User: How can a small helical protein grip a site where exposed valines, a proline and a tyrosine lie among charged, mostly acidic side chains? The target is ribosomal RNA large subunit methyltransferase E from Alkalilimnicola ehrlichii.

Target sequence: MGRRKRRPGSRRWLDEHHSDHWVQQAQKAGYRSRAAFKLLEIQEKDRLIRPGMTVVDLGAAPGGWCQVAAELVGDRGAVFALDILPMEALPGVHVIQGDFTEEAPLQALLQALEGRPVDLVLSDMAPNLSGVRVVDQPRAMYLAELALDFAGQVLQPGGDFLTKVFHGEGLDDYRRDLQRQFSKVITRKPRASRARSRESYLLARGFGL

Starting minibinder: MSDEEREVRLKKQIAYLKIMIKRLFDFLENGNPSPEERAEALKEIKELRRKLKDAQRKLREVRRRM

This is the structural model for those sequences.
Amino acid sequence: MGRRKRRPGSRRWLDEHHSDHWVQQAQKAGYRSRAAFKLLEIQEKDRLIRPGMTVVDLGAAPGGWCQVAAELVGDRGAVFALDILPMEALPGVHVIQGDFTEEAPLQALLQALEGRPVDLVLSDMAPNLSGVRVVDQPRAMYLAELALDFAGQVLQPGGDFLTKVFHGEGLDDYRRDLQRQFSKVITRKPRASRARSRESYLLARGFGL
Amino acid sequence: MSDEEREVRLKKQIAYLKIMIKRLFDFLENGNPSPEERAEALKEIKELRRKLKDAQRKLREVRRRM
């Protein structure tokens, strides 16, 4: 689906048309956001989510990734979601609203987990972008670092971690940190991501193996 | 969360906040910022300094309990 109907005169027009397509597809499929298709693409390729898993979704609002995860883990699995933004309730998903950089929401998430080992941590967290790269890149990498700290605290051996990252300062060091803690680190750039975006995803598999 | 875990987390936060502040000052001095870029960088430094002071206070409180 997604093929352009007409050739535009600029890359900006193509990127905007591509984005509109994914928003429309999300609405037709009943997903809360086009982000769901990013996870579905990765799921098809990497088979991250299986029935019975416990999954944590950091940066969950409005809930597109939660919808995908909840369906795939089924009734025997569990999904825990956290975002600073409010999110409508979703069956099978335990939702916590709070700023992940603060102790109280982190503690609430840990308490909700009740010591269950976690199979998969997902992080689609991004800061509010100022439009100034020297400000935005450290903000984004800080969130990625906090997500990795959390993943290291809760993942069972063999668990997986998928996180949004942005090309730029700090990414190479972050990738090396992942390689020290996980058996395999893979870069993914979903088709549903905007082509001009510096975002990509790092998939770290096999925690502590 | 134990106080030992809080201490480790706070130490990492403090280290990262210091790095971010340093890079913003380096940008202001050496990056030839536009007026908008300068304003955003100064705004961010102010916010990061508040977060740094708060994290340092929390770290002292945790260490007193240990």

Reply: It has to cover nonpolar surface without stranding charges away from water or a partner. Every structure here, and every gain, loss or lack of change, is a computed estimate rather than a measurement.

User: What do p.Met20Tyr, p.Arg23Lys and p.Glu44Gln do to the starting binder?

Reply: In its first helix, Met20 rests on target Pro138 and Tyr142, and Arg23 pairs with target Glu169. In the second, Glu44 meets target Val135 and Arg139. This mutant is predicted to be very harmful. No reliable binding arrangement emerges, so the cause cannot be traced.

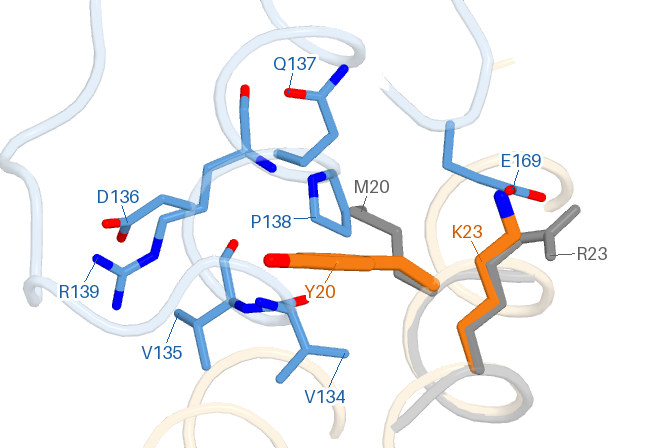
Replacements p.Met20Tyr and p.Arg23Lys overlaid on the earlier pose near target Pro138 and Glu169, with old side chains gray, new ones orange and target residues blue. Throughout, dashed lines are the polar contacts of just the one model drawn; a bond that most other predictions lack is treated as absent in the text.

User: And p.Lys12His with p.Met20Trp?

Reply: Lys12 forms a salt bridge with target Asp149, and Met20 covers the proline and tyrosine. The pair is predicted to be harmless, without a gain, so the starting design stays. His12 hydrogen-bonds to Asp149, while Trp20 spreads across target Pro138, Met141 and Glu169. Evidently a large ring can fit there.

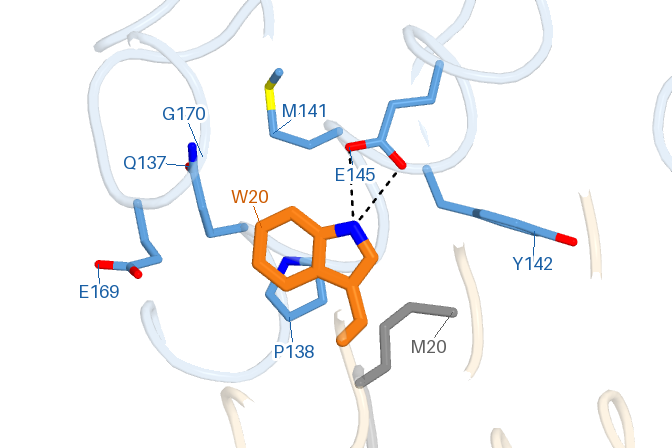
Replacement p.Met20Trp beside target Pro138, Met141 and Glu169.

User: What about p.Arg9Trp and p.Lys12Phe?

Reply: Arg9 lies against target Leu106, and Lys12 pairs with target Asp149. Predicted affinity falls, and the binder finds no dependable position. Unlike histidine, phenylalanine cannot hydrogen-bond to the aspartate, which may contribute.

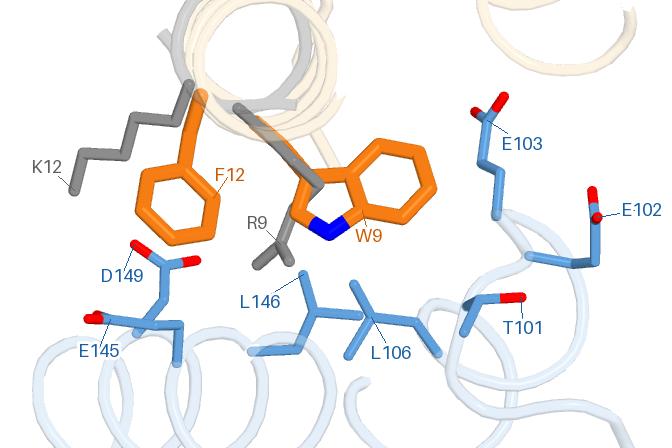
Replacements p.Arg9Trp and p.Lys12Phe near target Leu106 and Asp149.

User: How do p.Lys51Trp and p.Ala55Lys fare?

Reply: Both sit in the second helix, where neither old residue keeps a steady hold on the target. They are predicted to stabilize the complex, giving the best design so far. Trp51 leans on target Arg139, while Lys55 bonds to the backbone of target Thr101 and pairs with Glu102. Either could help by putting an idle position to work.

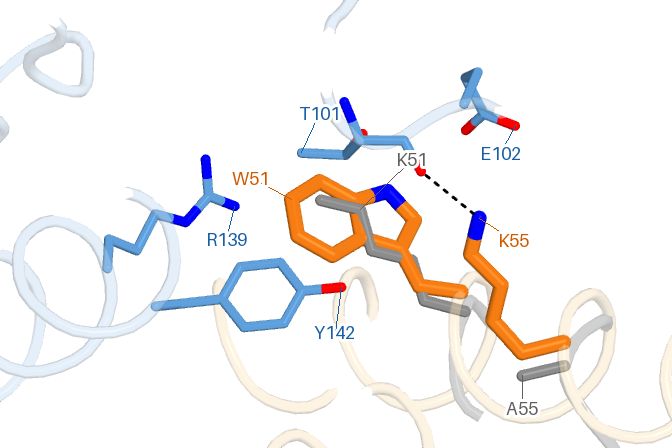
Replacements p.Ala55Lys and p.Lys51Trp with target Thr101, Glu102 and Arg139.

User: On that design, what of p.Met1Lys, p.Lys12Tyr and p.Arg23Glu?

Reply: Met1 touches target Glu103, Leu106 and Leu110, while Lys12 and Arg23 pair with target Asp149 and Glu169. Predicted affinity falls sharply, leaving no trustworthy pose. Removing both salt bridges and facing Glu169 with another acid could explain it, as could charging the nonpolar contact at position 1.

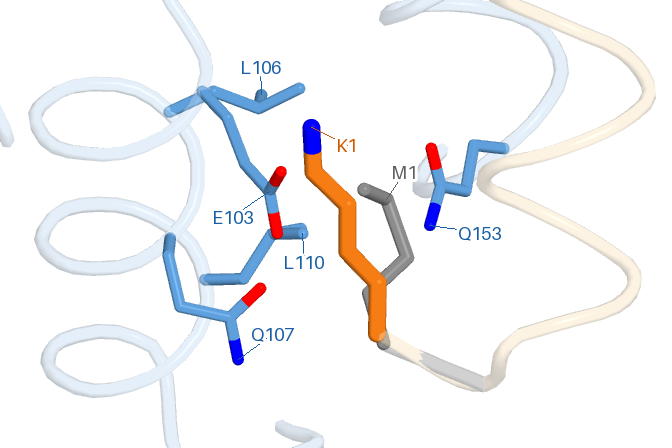
Replacement p.Met1Lys overlaid on the earlier pose near target Glu103, Leu106 and Leu110.

User: And p.Asp54Met with p.Lys58Met?

Reply: Asp54 sits near the like charge of target Glu102, whereas Lys58 forms a salt bridge with it. The mutant is predicted to destabilize the complex severely, with no credible placement. Losing the lysine's charge may outweigh any relief from repulsion.

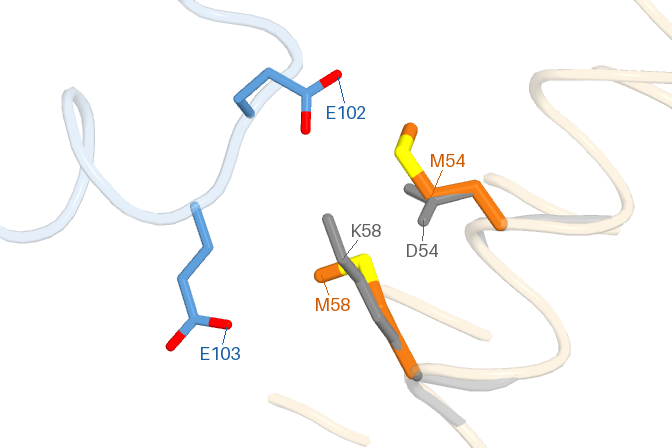
Replacements p.Asp54Met and p.Lys58Met overlaid on the earlier pose near target Glu102 and Glu103.

User: What happens with p.Glu36Gln and p.Glu37Trp?

Reply: Glu36 has no lasting target contact, and Glu37 rests on target Val132. Together the replacements are predicted to be very harmful, and the docking becomes uncertain. Tryptophan may be too bulky here, though the contacts do not establish that.

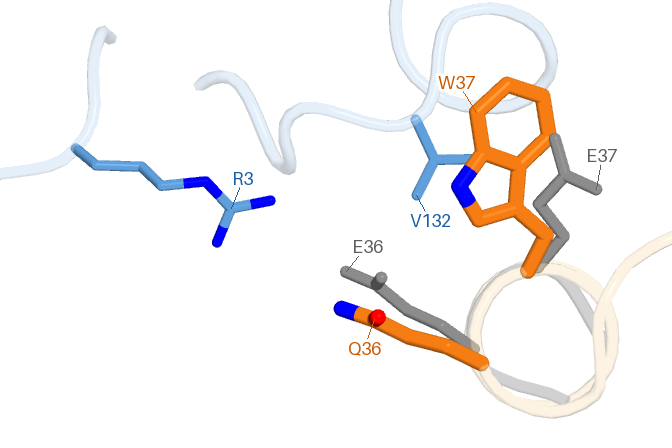
Replacements p.Glu37Trp and p.Glu36Gln with target Arg3 and Val132.

User: How about p.Asp3Leu, p.Glu40Ile and p.Ala41Val?

Reply: Asp3 makes no regular contact, Glu40 lies on target Val132, and Ala41 grazes target Val135. Predicted affinity rises, making this the best design so far. Leu3 stays unengaged, Ile40 keeps the Val132 contact, and Val41 brushes target Val132, Val134 and Val135. The binder's Leu24 also reaches Val135. Nonpolar side chains plausibly suit this valine patch better than an acid does.

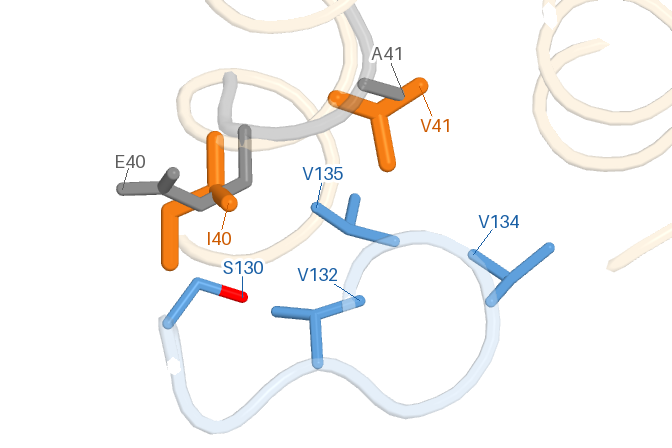
Replacements p.Glu40Ile and p.Ala41Val beside target Val132, Val134 and Val135.

User: What follows from adding p.Met20Asn, p.Leu48Phe and p.Asp54Met?

Reply: Met20 now covers target Pro138 and Arg139, Leu48 has no consistent partner, and Asp54 remains near target Glu102. The mutant is predicted to stabilize the complex greatly and becomes the best design so far. Phe48 settles on Pro138 and Arg139, Asn20 retains Pro138, and Met54 skims target Thr101. The binder shifts, bringing its Arg9 to target Glu145 and Leu148. Aromatic coverage and reduced repulsion may both help. Met54 also appeared in the poorly faring mutant that lacked Lys58, which casts suspicion on that lysine's loss.

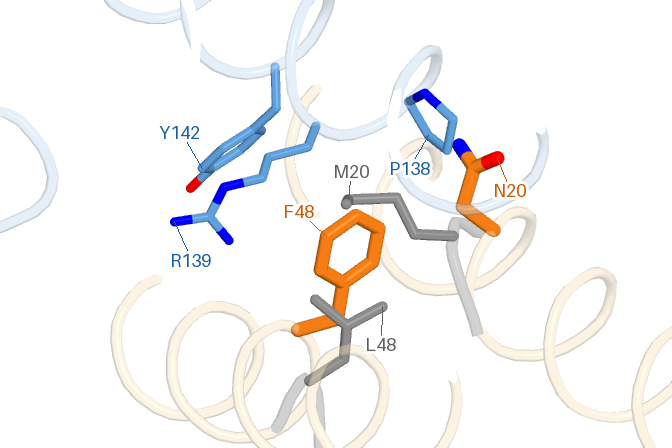
Replacements p.Met20Asn and p.Leu48Phe with target Pro138, Arg139 and Tyr142.

User: What if p.Val41Ala, p.Phe48Leu and p.Trp51Lys restore the starting residues?

Reply: In the shifted pose, Val41 touches target Val135, Phe48 covers Pro138 and Arg139, and Trp51 lies on Thr101 and Tyr142. Predicted affinity falls steeply. Ala41 hardly reaches Val135, Leu48 and Lys51 lose hold of the target, and the binder moves again. The three larger nonpolar side chains appear to anchor it as a group.

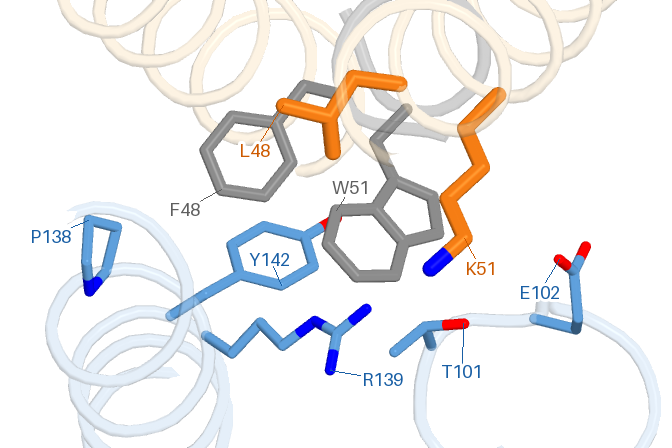
Replacements p.Trp51Lys and p.Phe48Leu near target Thr101, Pro138, Arg139 and Tyr142.

User: And p.Gln13His, p.Phe27Trp and p.Val41Tyr on the best design so far?

Reply: Gln13 hydrogen-bonds to target Glu145 and Asp149, while Phe27 and Val41 touch target Val134 and Val135, respectively. The combination is predicted to be harmful. His13 keeps only the Glu145 hydrogen bond, Trp27 stays on Val134, and Tyr41 spans the valine patch. Broader contact brings no benefit, perhaps because the larger rings crowd it.

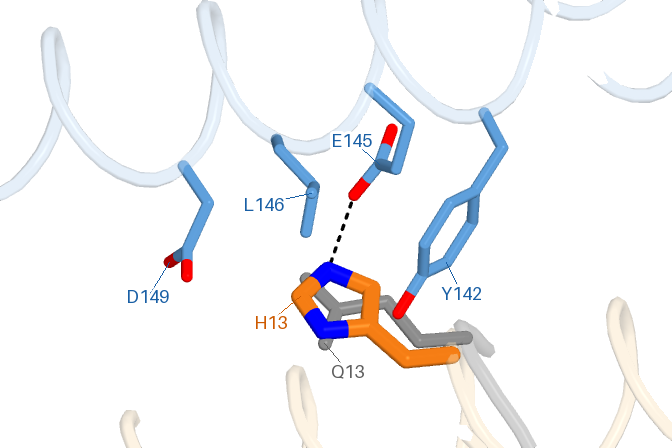
Replacement p.Gln13His beside target Glu145 and Asp149.

User: What about p.Arg6Gln, p.Asn20Glu and p.Glu44Ser?

Reply: Arg6 pairs with target Asp149, Asn20 touches Pro138, and Glu44 meets Val135 and pairs with Arg139. Predicted affinity holds about level, and the replacements are not kept. Gln6 disengages, Glu20 keeps Pro138, and Ser44 touches only Val135. The lost salt bridges seem dispensable, or are offset by new ones such as binder Lys12 with target Glu145.

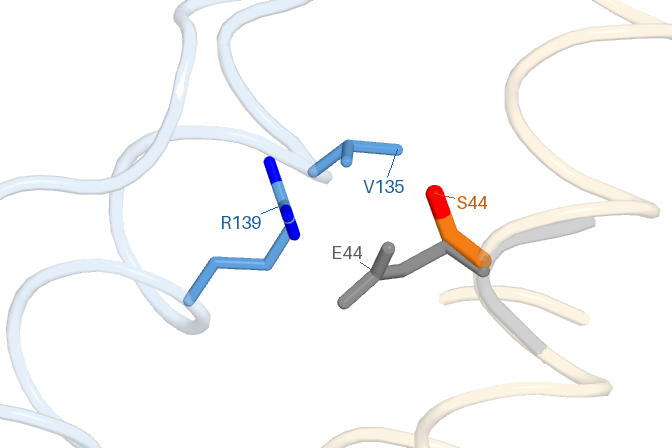
Replacement p.Glu44Ser near target Val135 and Arg139.

User: How do p.Leu24Val and p.Arg50Tyr compare?

Reply: Leu24 covers target Val134 and Val135, and Arg50 forms a salt bridge with target Glu102. This pair is predicted to destabilize the complex. The shorter Val24 reaches only Val135, and Tyr50 offers Glu102 a neutral hydrogen bond. Thinner packing or the missing charge could be responsible.

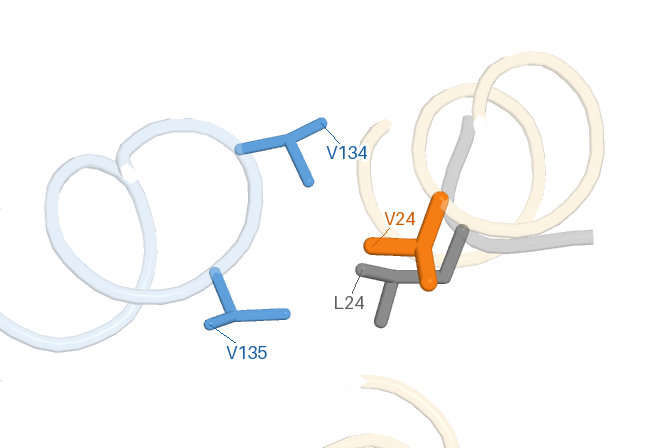
Replacement p.Leu24Val beside target Val134 and Val135.

User: And p.Arg23His, p.Glu44Trp and p.Lys58Arg?

Reply: Arg23 and Glu44 pair with target Glu169 and Arg139, while Lys58 now rests on target Glu103. The mutant is predicted to be harmless but no improvement. His23 only grazes Val134 and Glu169, Trp44 lies on Val135 and Arg139, and Arg58 keeps Glu103. Neither salt bridge looks essential in this pose.

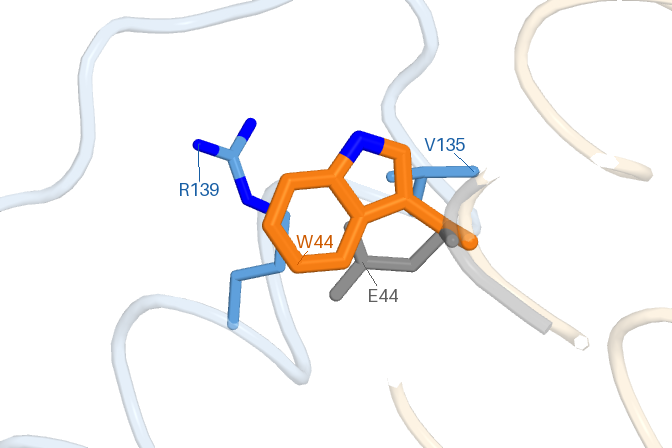
Replacement p.Glu44Trp with target Val135 and Arg139.

User: What do p.Arg6Glu, p.Arg9Asn and p.Lys55Leu do?

Reply: Arg6 pairs with target Asp149, Arg9 pairs with Glu145 and Asp177, and Lys55 now just brushes Tyr142 and Leu146. They are predicted to be very harmful, and no convincing pose remains. Removing three positive charges and adding an acid probably clashes with this acidic surface.

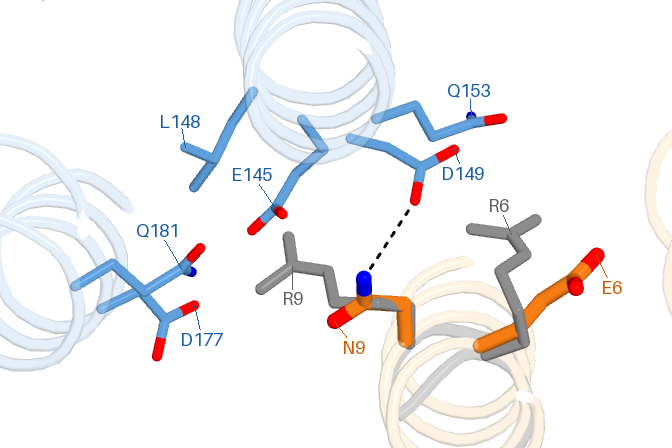
Replacements p.Arg9Asn and p.Arg6Glu near target Glu145, Asp149 and Asp177.

User: What of p.Gln13Arg, p.Tyr16Phe and p.Glu47Val?

Reply: Gln13 bonds to target Glu145 and Asp149. Tyr16 lies on target Pro138 and Tyr142 and hydrogen-bonds to the proline's backbone, while Glu47 pairs with Arg139. Predicted affinity falls. Arg13 forms a salt bridge with Asp149, but Phe16 lacks the bonding hydroxyl and Val47 scarcely meets Arg139. The new bridge apparently cannot make up for the losses.

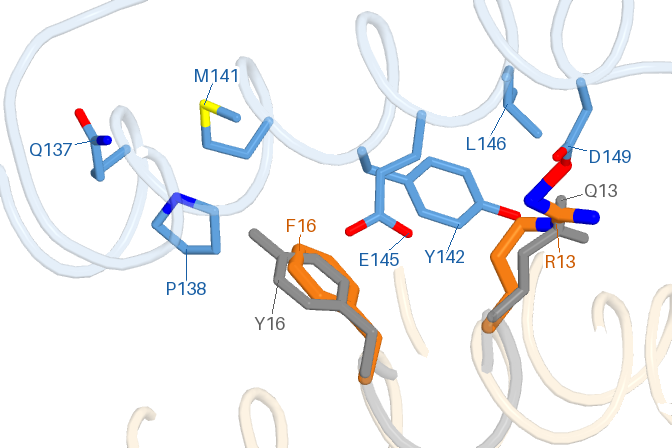
Replacements p.Tyr16Phe and p.Gln13Arg near target Pro138, Tyr142 and Asp149.

User: And p.Arg9Ile, p.Gln13Phe and p.Glu37Asn?

Reply: Arg9 engages target Glu145, Leu148 and Asp177, Gln13 bonds to Glu145 and Asp149, and Glu37 touches Val132. Predicted affinity is essentially unchanged, so the best design so far stands. Ile9 only skims Asp149, Asn37 keeps Val132, and Phe13 nestles against target Tyr142, Glu145, Leu146 and Asp149. That packing may compensate for the lost polar bonds.

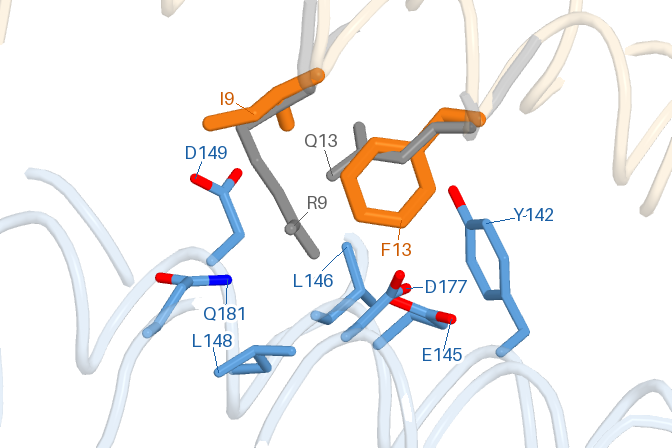
Replacements p.Gln13Phe and p.Arg9Ile with target Tyr142, Glu145, Leu146 and Asp149.

User: How about p.Arg6Ala with p.Arg50Val?

Reply: These arginines pair with target Asp149 and Glu102, respectively. Replacing them is predicted to destabilize the complex, and neither new residue keeps a steady contact. Arg50 seems the likelier loss, since both mutants replacing it fare worse, whereas the one with Gln6 holds level.

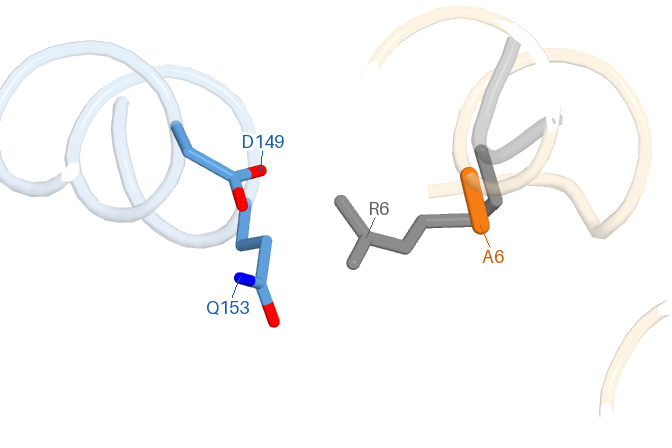
Replacement p.Arg6Ala near target Asp149 and Gln153.

User: Which design is best overall?

Reply: The one carrying p.Asp3Leu, p.Met20Asn, p.Glu40Ile, p.Ala41Val, p.Leu48Phe, p.Lys51Trp, p.Asp54Met and p.Ala55Lys. Its interface is modelled with confidence, and its predicted affinity is far above that of the start.

Final sequence: MSLEEREVRLKKQIAYLKINIKRLFDFLENGNPSPEERAIVLKEIKEFRRWLKMKQRKLREVRRRM

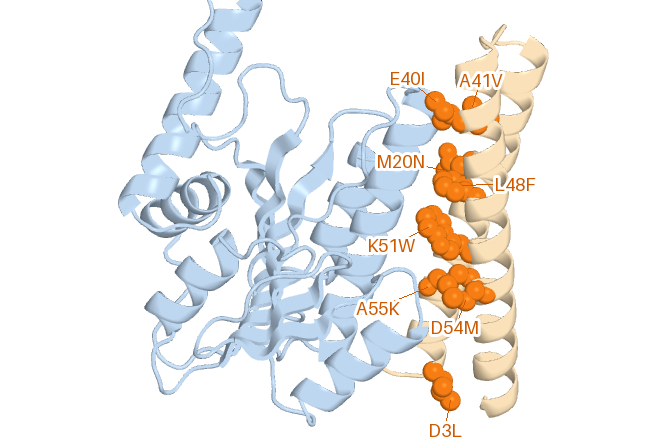
The whole final complex, with the target pale blue, the binder pale orange and side chains that differ from the start as orange spheres.

User: What does this target want from a binder?

Reply: The predictions favor a nonpolar center with charged partners around it, although the replacements came in groups and individual roles are inferred. Binder Phe48 and Trp51 supply rings for target Pro138, Arg139, Thr101 and Tyr142, and Tyr16 adds packing and a backbone hydrogen bond. Binder Leu24, Ile40 and Val41 give the target's valines medium-sized aliphatic partners, with Phe27 alongside.

Around them, the predictions favor Arg50 opposite target Glu102, no acid at binder position 54, and a basic residue at 58. The first helix suits the acids Glu145, Asp149 and Asp177 by carrying some positive charge, though neither Arg6 nor Arg9 is indispensable. Binder positions 20 and 44 accept varied side chains in some combinations.

They disfavor giving up the rings at 48 and 51 together with Val41, stripping several positive charges at once, and facing the target's acids with more acids. Mutants with phenylalanine or tyrosine at 12, tryptophan at 37, or enlarged rings at 27 and 41 also fare poorly, so added bulk alone is no guide to higher predicted affinity.